Student: The target is an RNA polymerase sigma factor from Pseudomonadota. What is its site like?

Tutor: It is mostly helical, with hydrophobic patches among many arginines and lysines. All structures and effects discussed here are computed, plausible but unconfirmed by measurement.

Student: The target's sequence is MGGNKVIDKSEKELNEKVEQQKSDRQIDQLLVERVQKGDKQAFDLLVLKYQNRIINLVSRFVSDYAEAQDVAQEAFIKAYRAIERFRGDSAFYTWLYRIAINTAKNYLVSRSRRPPTSDVDAHDAEQYATDTRLKDRDTPERELLKEEISEMINSTIQELPEDLRTAILLREMDGMSYEDIAVTMNCPIGTVRSRIFRAREAIDEKLEPLLSND

The starting minibinder, our initial parent sequence, is MDALEIARYILGEEDMTPDEVRDEFEDFLFFQRILIAQSDDPDEKELLKDMLEEDEEYFEEFEEEEEEEEQ

Modelled complex:
Amino acid sequence: MGGNKVIDKSEKELNEKVEQQKSDRQIDQLLVERVQKGDKQAFDLLVLKYQNRIINLVSRFVSDYAEAQDVAQEAFIKAYRAIERFRGDSAFYTWLYRIAINTAKNYLVSRSRRPPTSDVDAHDAEQYATDTRLKDRDTPERELLKEEISEMINSTIQELPEDLRTAILLREMDGMSYEDIAVTMNCPIGTVRSRIFRAREAIDEKLEPLLSND
Amino acid sequence: MDALEIARYILGEEDMTPDEVRDEFEDFLFFQRILIAQSDDPDEKELLKDMLEEDEEYFEEFEEEEEEEEQ
């Protein structure tokens, strides 16, 4: 009798994972349909389910905890406004993650383009330490950005030929459109696209072993 | 929905030109790869890899349709 259980152990674990994913999607879909029919409380349940995951996701781009919470809140507001257009072509969490990633990306671009406001930097750091104490009570353990990945990306960028390095930095650090980069670098926009693509290939080559995850 | 409309839907912006969609979608895919590399939660990493694979397919369809329309 125990041999059947032992033989099927790996298969049982796979089946349980598949059944859990199906159940999560079915529950999410039911809640989404209720929200689309005007049941605001169903959306609160989706927020409760996903808020910690979204905060953790955003905090990988946005290191300041208070800013990460603000960006996560913006993502949920956007999701609520857009949920009647959610088509169900993908799982709800996938759709929500896309909104969160795009919201964080747009926040970083907006922050990098702002003129420096010189007067608040030290004061804001002290305020954030206070807010971090409150975080420890109400959010899951925050995952820190891996310094290894940041150092690898920076090292790879530094090793690029100058034209590739300039293009990728203008795009990723300064948030410039490809058209504005083309003007700045005095080259055709197709050249900008090629340079950014090649810069990203170099970075992706270094990322590839980490994407495979054990 | 055609491939351009699907790409706009994924990016959350309905008023982008095809060139803007191409540029923003490449940024989005690149951000996804960084997220996957940074994840040390195997379940989250698998979910993000599934999303990347799906979004890469949407982008390929967008690029194929844009090339056909240009010809």

What happens with D19Q+R22W+I34V+A37Y?

Tutor: Computed binding goes down sharply, so the parent sequence stays. Binder Y37 reaches more hydrophobic residues and Q19 meets target R193, but V34 loses target I153 and W22 finds no steady partner. Shortening position 34 may outweigh the gains.

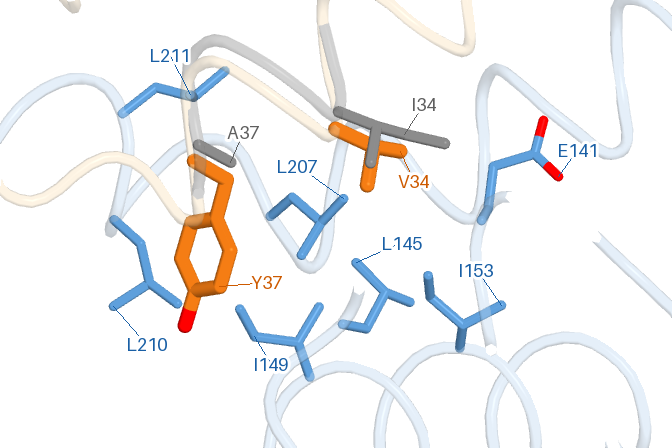
A37Y+I34V near target I153 and L210, with old side chains gray, new ones orange and target residues blue. Throughout, dashed lines are the polar contacts of just the one model drawn; the description keeps to bonds found in a majority of the models.

Student: And the candidate L35F+Q38L?

Tutor: It comes out behind in the prediction. Binder L38 gains target R60, F61 and K146, but F35 loses target R60, and binder I34 leaves target I153. The bulkier ring may disturb its neighbors.

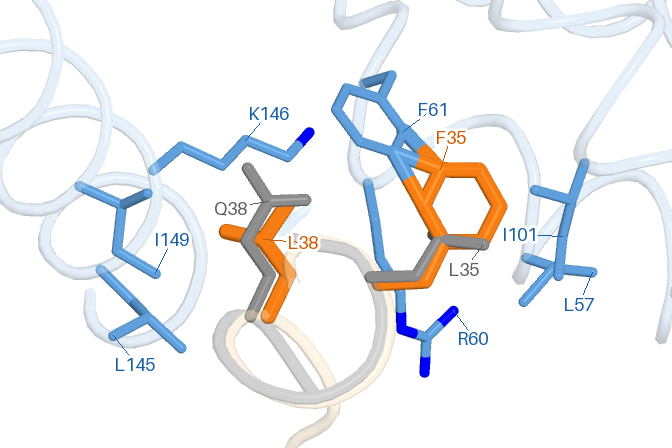
L35F+Q38L beside target R60, F61 and I149.

Student: What about D23E+F28Y+Q38M+K49R?

Tutor: Computed binding goes up, and this becomes the parent sequence. Binder E23 trades target R193 for R171 and the Y178 backbone, while binder E26 takes over R193. Binder M38 lies against target R60, K146 and I149, plausibly suiting their hydrocarbon portions. Binder Y28 loses target R98, and R49 adds target S212. No swap can be credited alone.

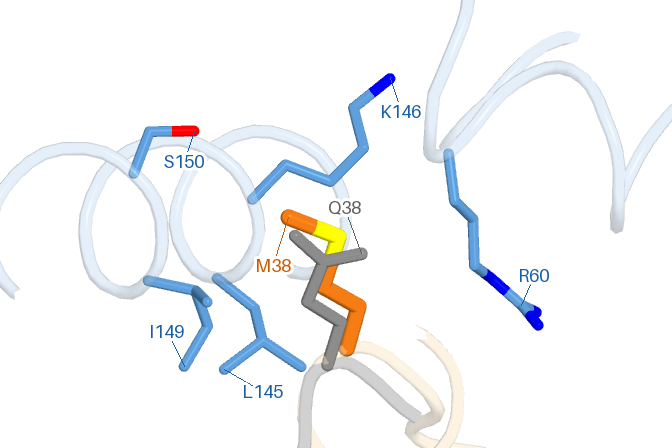
Q38M among target R60, K146 and I149.

Student: How does E23Y+L35M fare?

Tutor: It comes out level in the prediction and is not kept. Binder Y23 gives up the salt bridge to target R171 but reaches I189, perhaps compensating. Binder M35 retains leucine's hydrophobic partners.

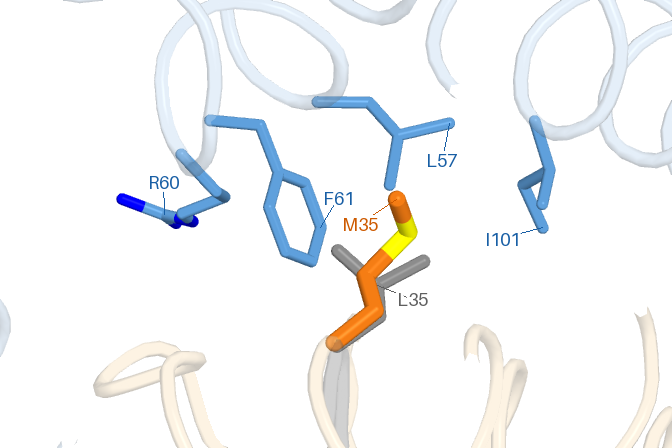
L35M beside target L57, F61 and I101.

Student: And I34T+D55N?

Tutor: This pair is computed to be strongly unfavorable. Binder I34 rests against target F61 and I153, whereas the smaller, polar threonine only grazes that patch. Binder N55 reduces a salt bridge with target R98 to a hydrogen bond. Either loss could matter.

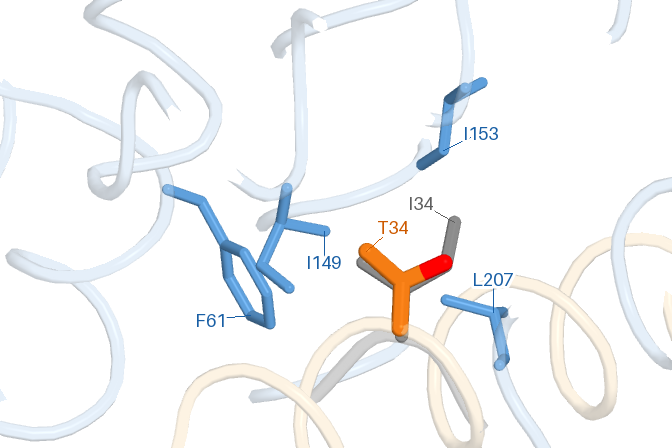
I34T near target F61, I153 and L207.

Student: What does L11K+I36L+P42Y+D55Q do?

Tutor: Computed binding goes far down. Binder L36 keeps target L211 and Y42 engages target N213, but Q55 loses the salt bridge to target R98. The binder's first helix, now carrying K11, also sheds contacts.

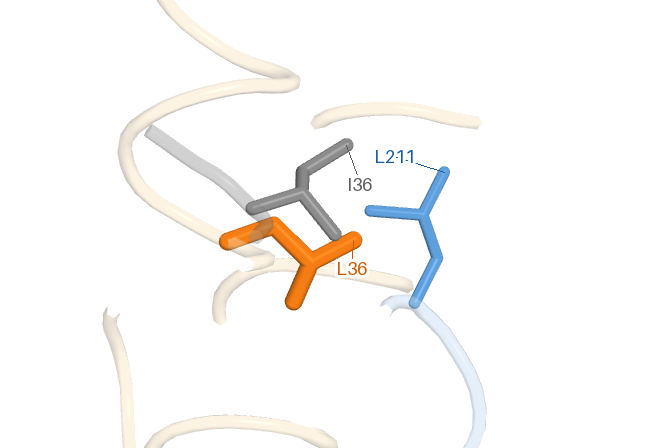
I36L next to target L211.

Student: What about D27N+D55N?

Tutor: It comes out far behind in the prediction. Binder D27's salt bridges to target R171 and R200 shrink to a hydrogen bond with R200, and position 55 again loses its charge pairing. Neutralizing both acids probably suits this basic surface poorly.

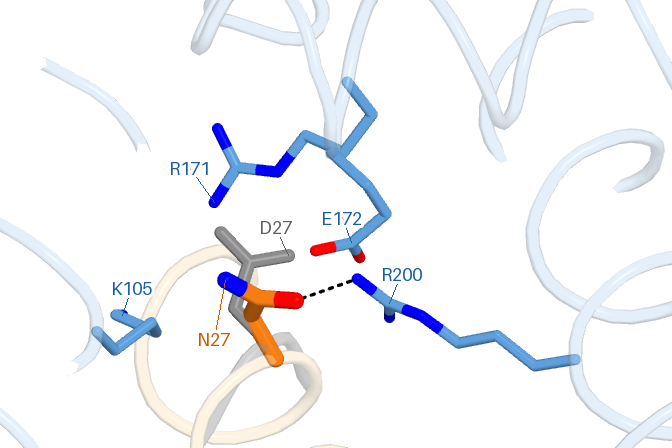
D27N among target K105, R171, E172 and R200.

Student: And D27W+F30Q+R33I+Y58Q?

Tutor: Computed binding goes down steeply. The binder shifts position, with W27 lacking aspartate's salt bridges and Q30 abandoning phenylalanine's place against target E172, R200 and I203. Added bulk and a lost ring may both unseat the helix.

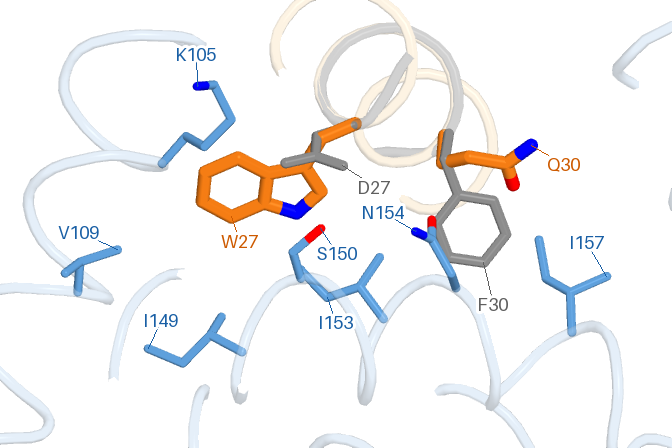
D27W+F30Q near target K105, S150 and I153, with the old binder overlaid on the new pose.

Student: How about L35I+E54N?

Tutor: Computed binding is about unchanged, and the parent sequence stays. Binder I35 still meets target F61 and I101. Binder N54 loses the salt bridge to target R98, suggesting that this pairing is dispensable.

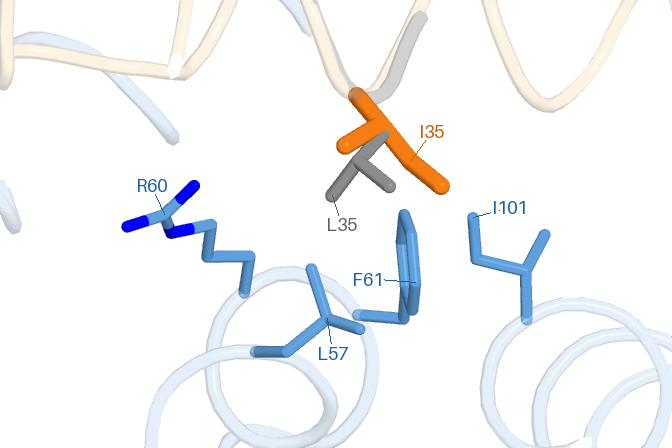
L35I near target L57, F61 and I101.

Student: And R33Y+E53M?

Tutor: The prediction is roughly a tie, so neither is kept. Binder Y33 sits more firmly against target D204 and L211, without evident benefit. Position 53 has no lasting target contact either way.

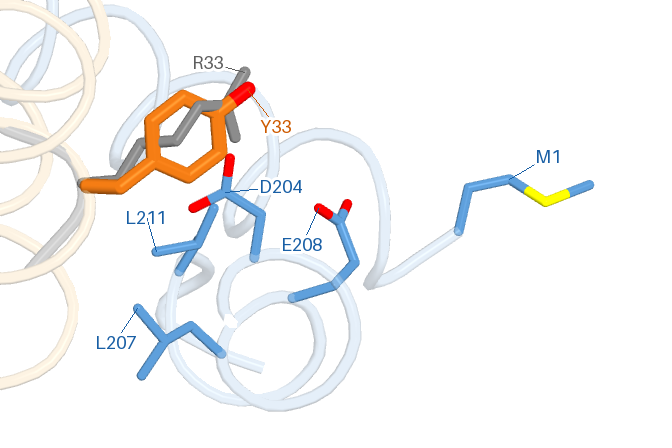
R33Y beside target D204, L207 and L211.

Student: What happens with F31Y+I36F+A37M+M38Q?

Tutor: They are computed to be very unfavorable. Binder Y31 hydrogen-bonds to target E172 but leaves F61, I101 and L108, perhaps drawn away by its hydroxyl. Binder F36 and Q38 lose their steady contacts, although M37 reaches target L207 and L211.

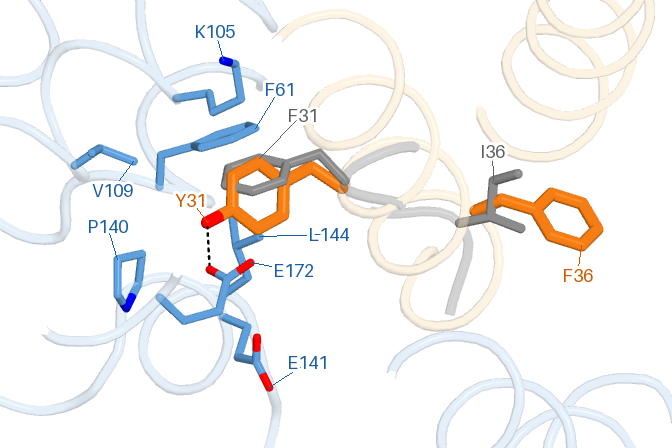
F31Y+I36F with target F61, K105 and E172.

Student: And D27S+D43E?

Tutor: This candidate comes out ahead in the prediction and becomes the parent sequence. Binder D27 pairs with target R171 and R200 but sits near the like-charged E172. Serine hydrogen-bonds to all three, probably relieving repulsion. Binder position 43 has no steady contact before or after, so serine is the likelier cause, though it is not isolated.

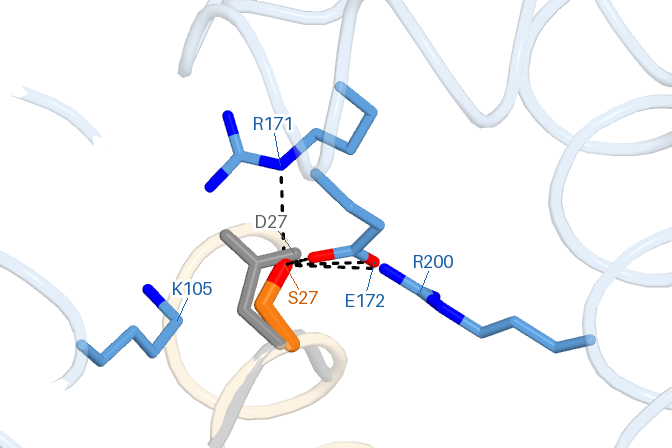
D27S among target R171, E172 and R200.

Student: What about E24K+Y28F+F30E+F31L?

Tutor: Computed binding goes down greatly. The binder moves, K24 forfeits salt bridges to target K105 and R171, and E30 only brushes target E172. Both new charges face like charges, a plausible penalty. Binder F28 and L31 retain hydrophobic contacts.

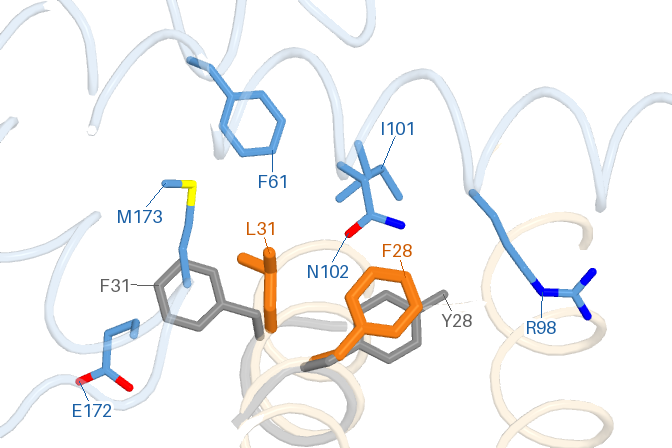
F31L+Y28F near target F61, R98 and I101, with the old binder superimposed on the new pose.

Student: How does E14Q+E23D+E44I+K45L do?

Tutor: In the prediction it lands far behind. Binder Q14 and I44 lose salt bridges to target R85 and R60, respectively, and binder L45 cannot make lysine's hydrogen bond to the target L210 backbone. Binder D23 regains target R193, apparently too little compensation.

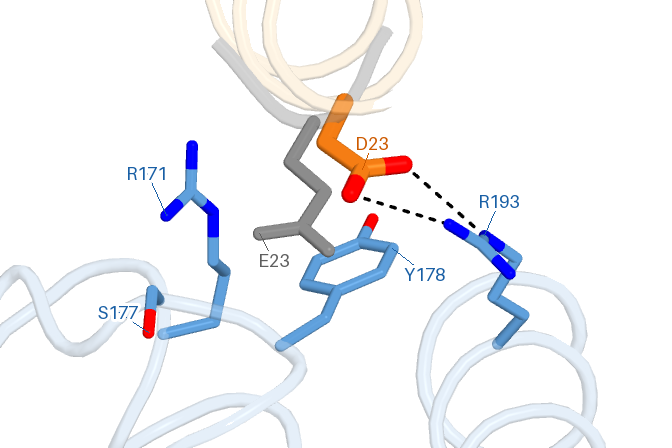
E23D near target R171, Y178 and R193.

Student: And E24P+I34V+M38F+E54D?

Tutor: That is computed to be highly unfavorable. Binder P24 removes salt bridges and may distort the helix, V34 again loses target I153, and D54 scarcely reaches target R98. Binder F38 does gain target F61 and K146.

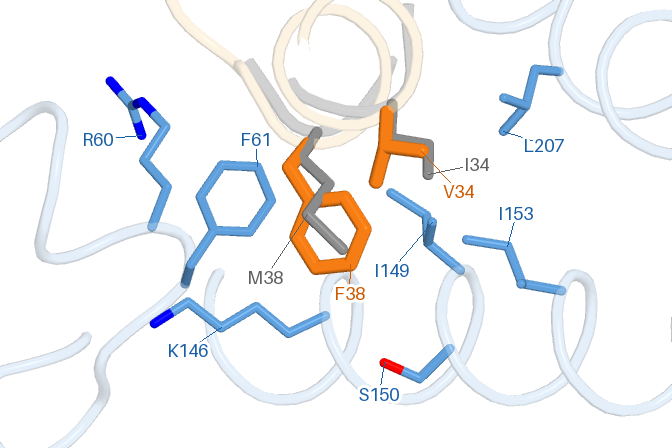
M38F+I34V beside target F61, I149 and I153.

Student: What about L11V+F30N+R33W+E44F?

Tutor: Computed binding goes a long way down. The binder settles differently, with N30 replacing the ring's packing by a hydrogen bond to target E172. Binder W33 and F44 still touch target D204 and R60, respectively, but without salt bridges.

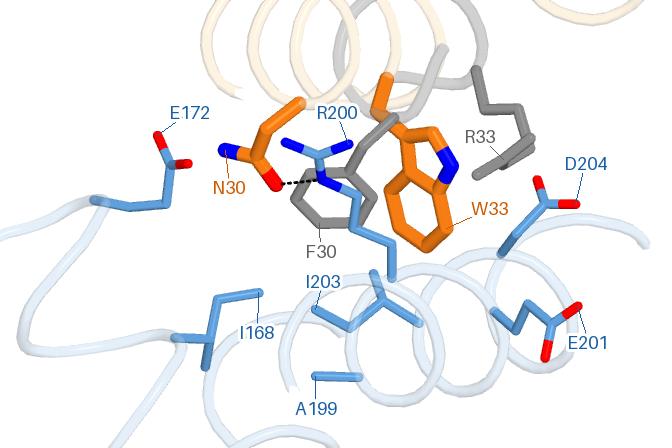
F30N+R33W near target E172, R200, I203 and D204.

Student: Which design is best overall?

Tutor: The one carrying D23E+D27S+F28Y+Q38M+D43E+K49R. It comes out far ahead of the start in the prediction, with a confidently modelled interface. Its sequence is MDALEIARYILGEEDMTPDEVREEFESYLFFQRILIAMSDDPEEKELLRDMLEEDEEYFEEFEEEEEEEEQ

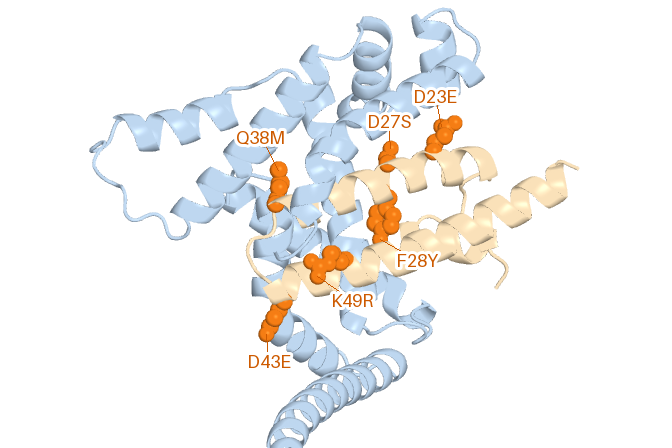
The final complex, with the target pale blue, the binder pale orange and changed side chains as orange spheres.

Student: So what does this target want from a binder?

Tutor: The predictions favor a hydrophobic face on the binder's second helix: F30 against target R200 and I203, F31 and I34 around target F61, an aliphatic residue at 35, and M38 against target I149. They favor a small, neutral hydrogen-bonding residue at 27, amid mixed charges. Around this core, they favor binder acids at 14, 24, 44 and 55, facing target R85, K105, R60 and R98, respectively, plus lysine at 45.

They disfavor candidates that make binder position 30 polar, shrink 34, or remove those acids, while 35, 53 and 54 appear to tolerate some swaps. Because the swaps all come in groups, each preference remains an inference.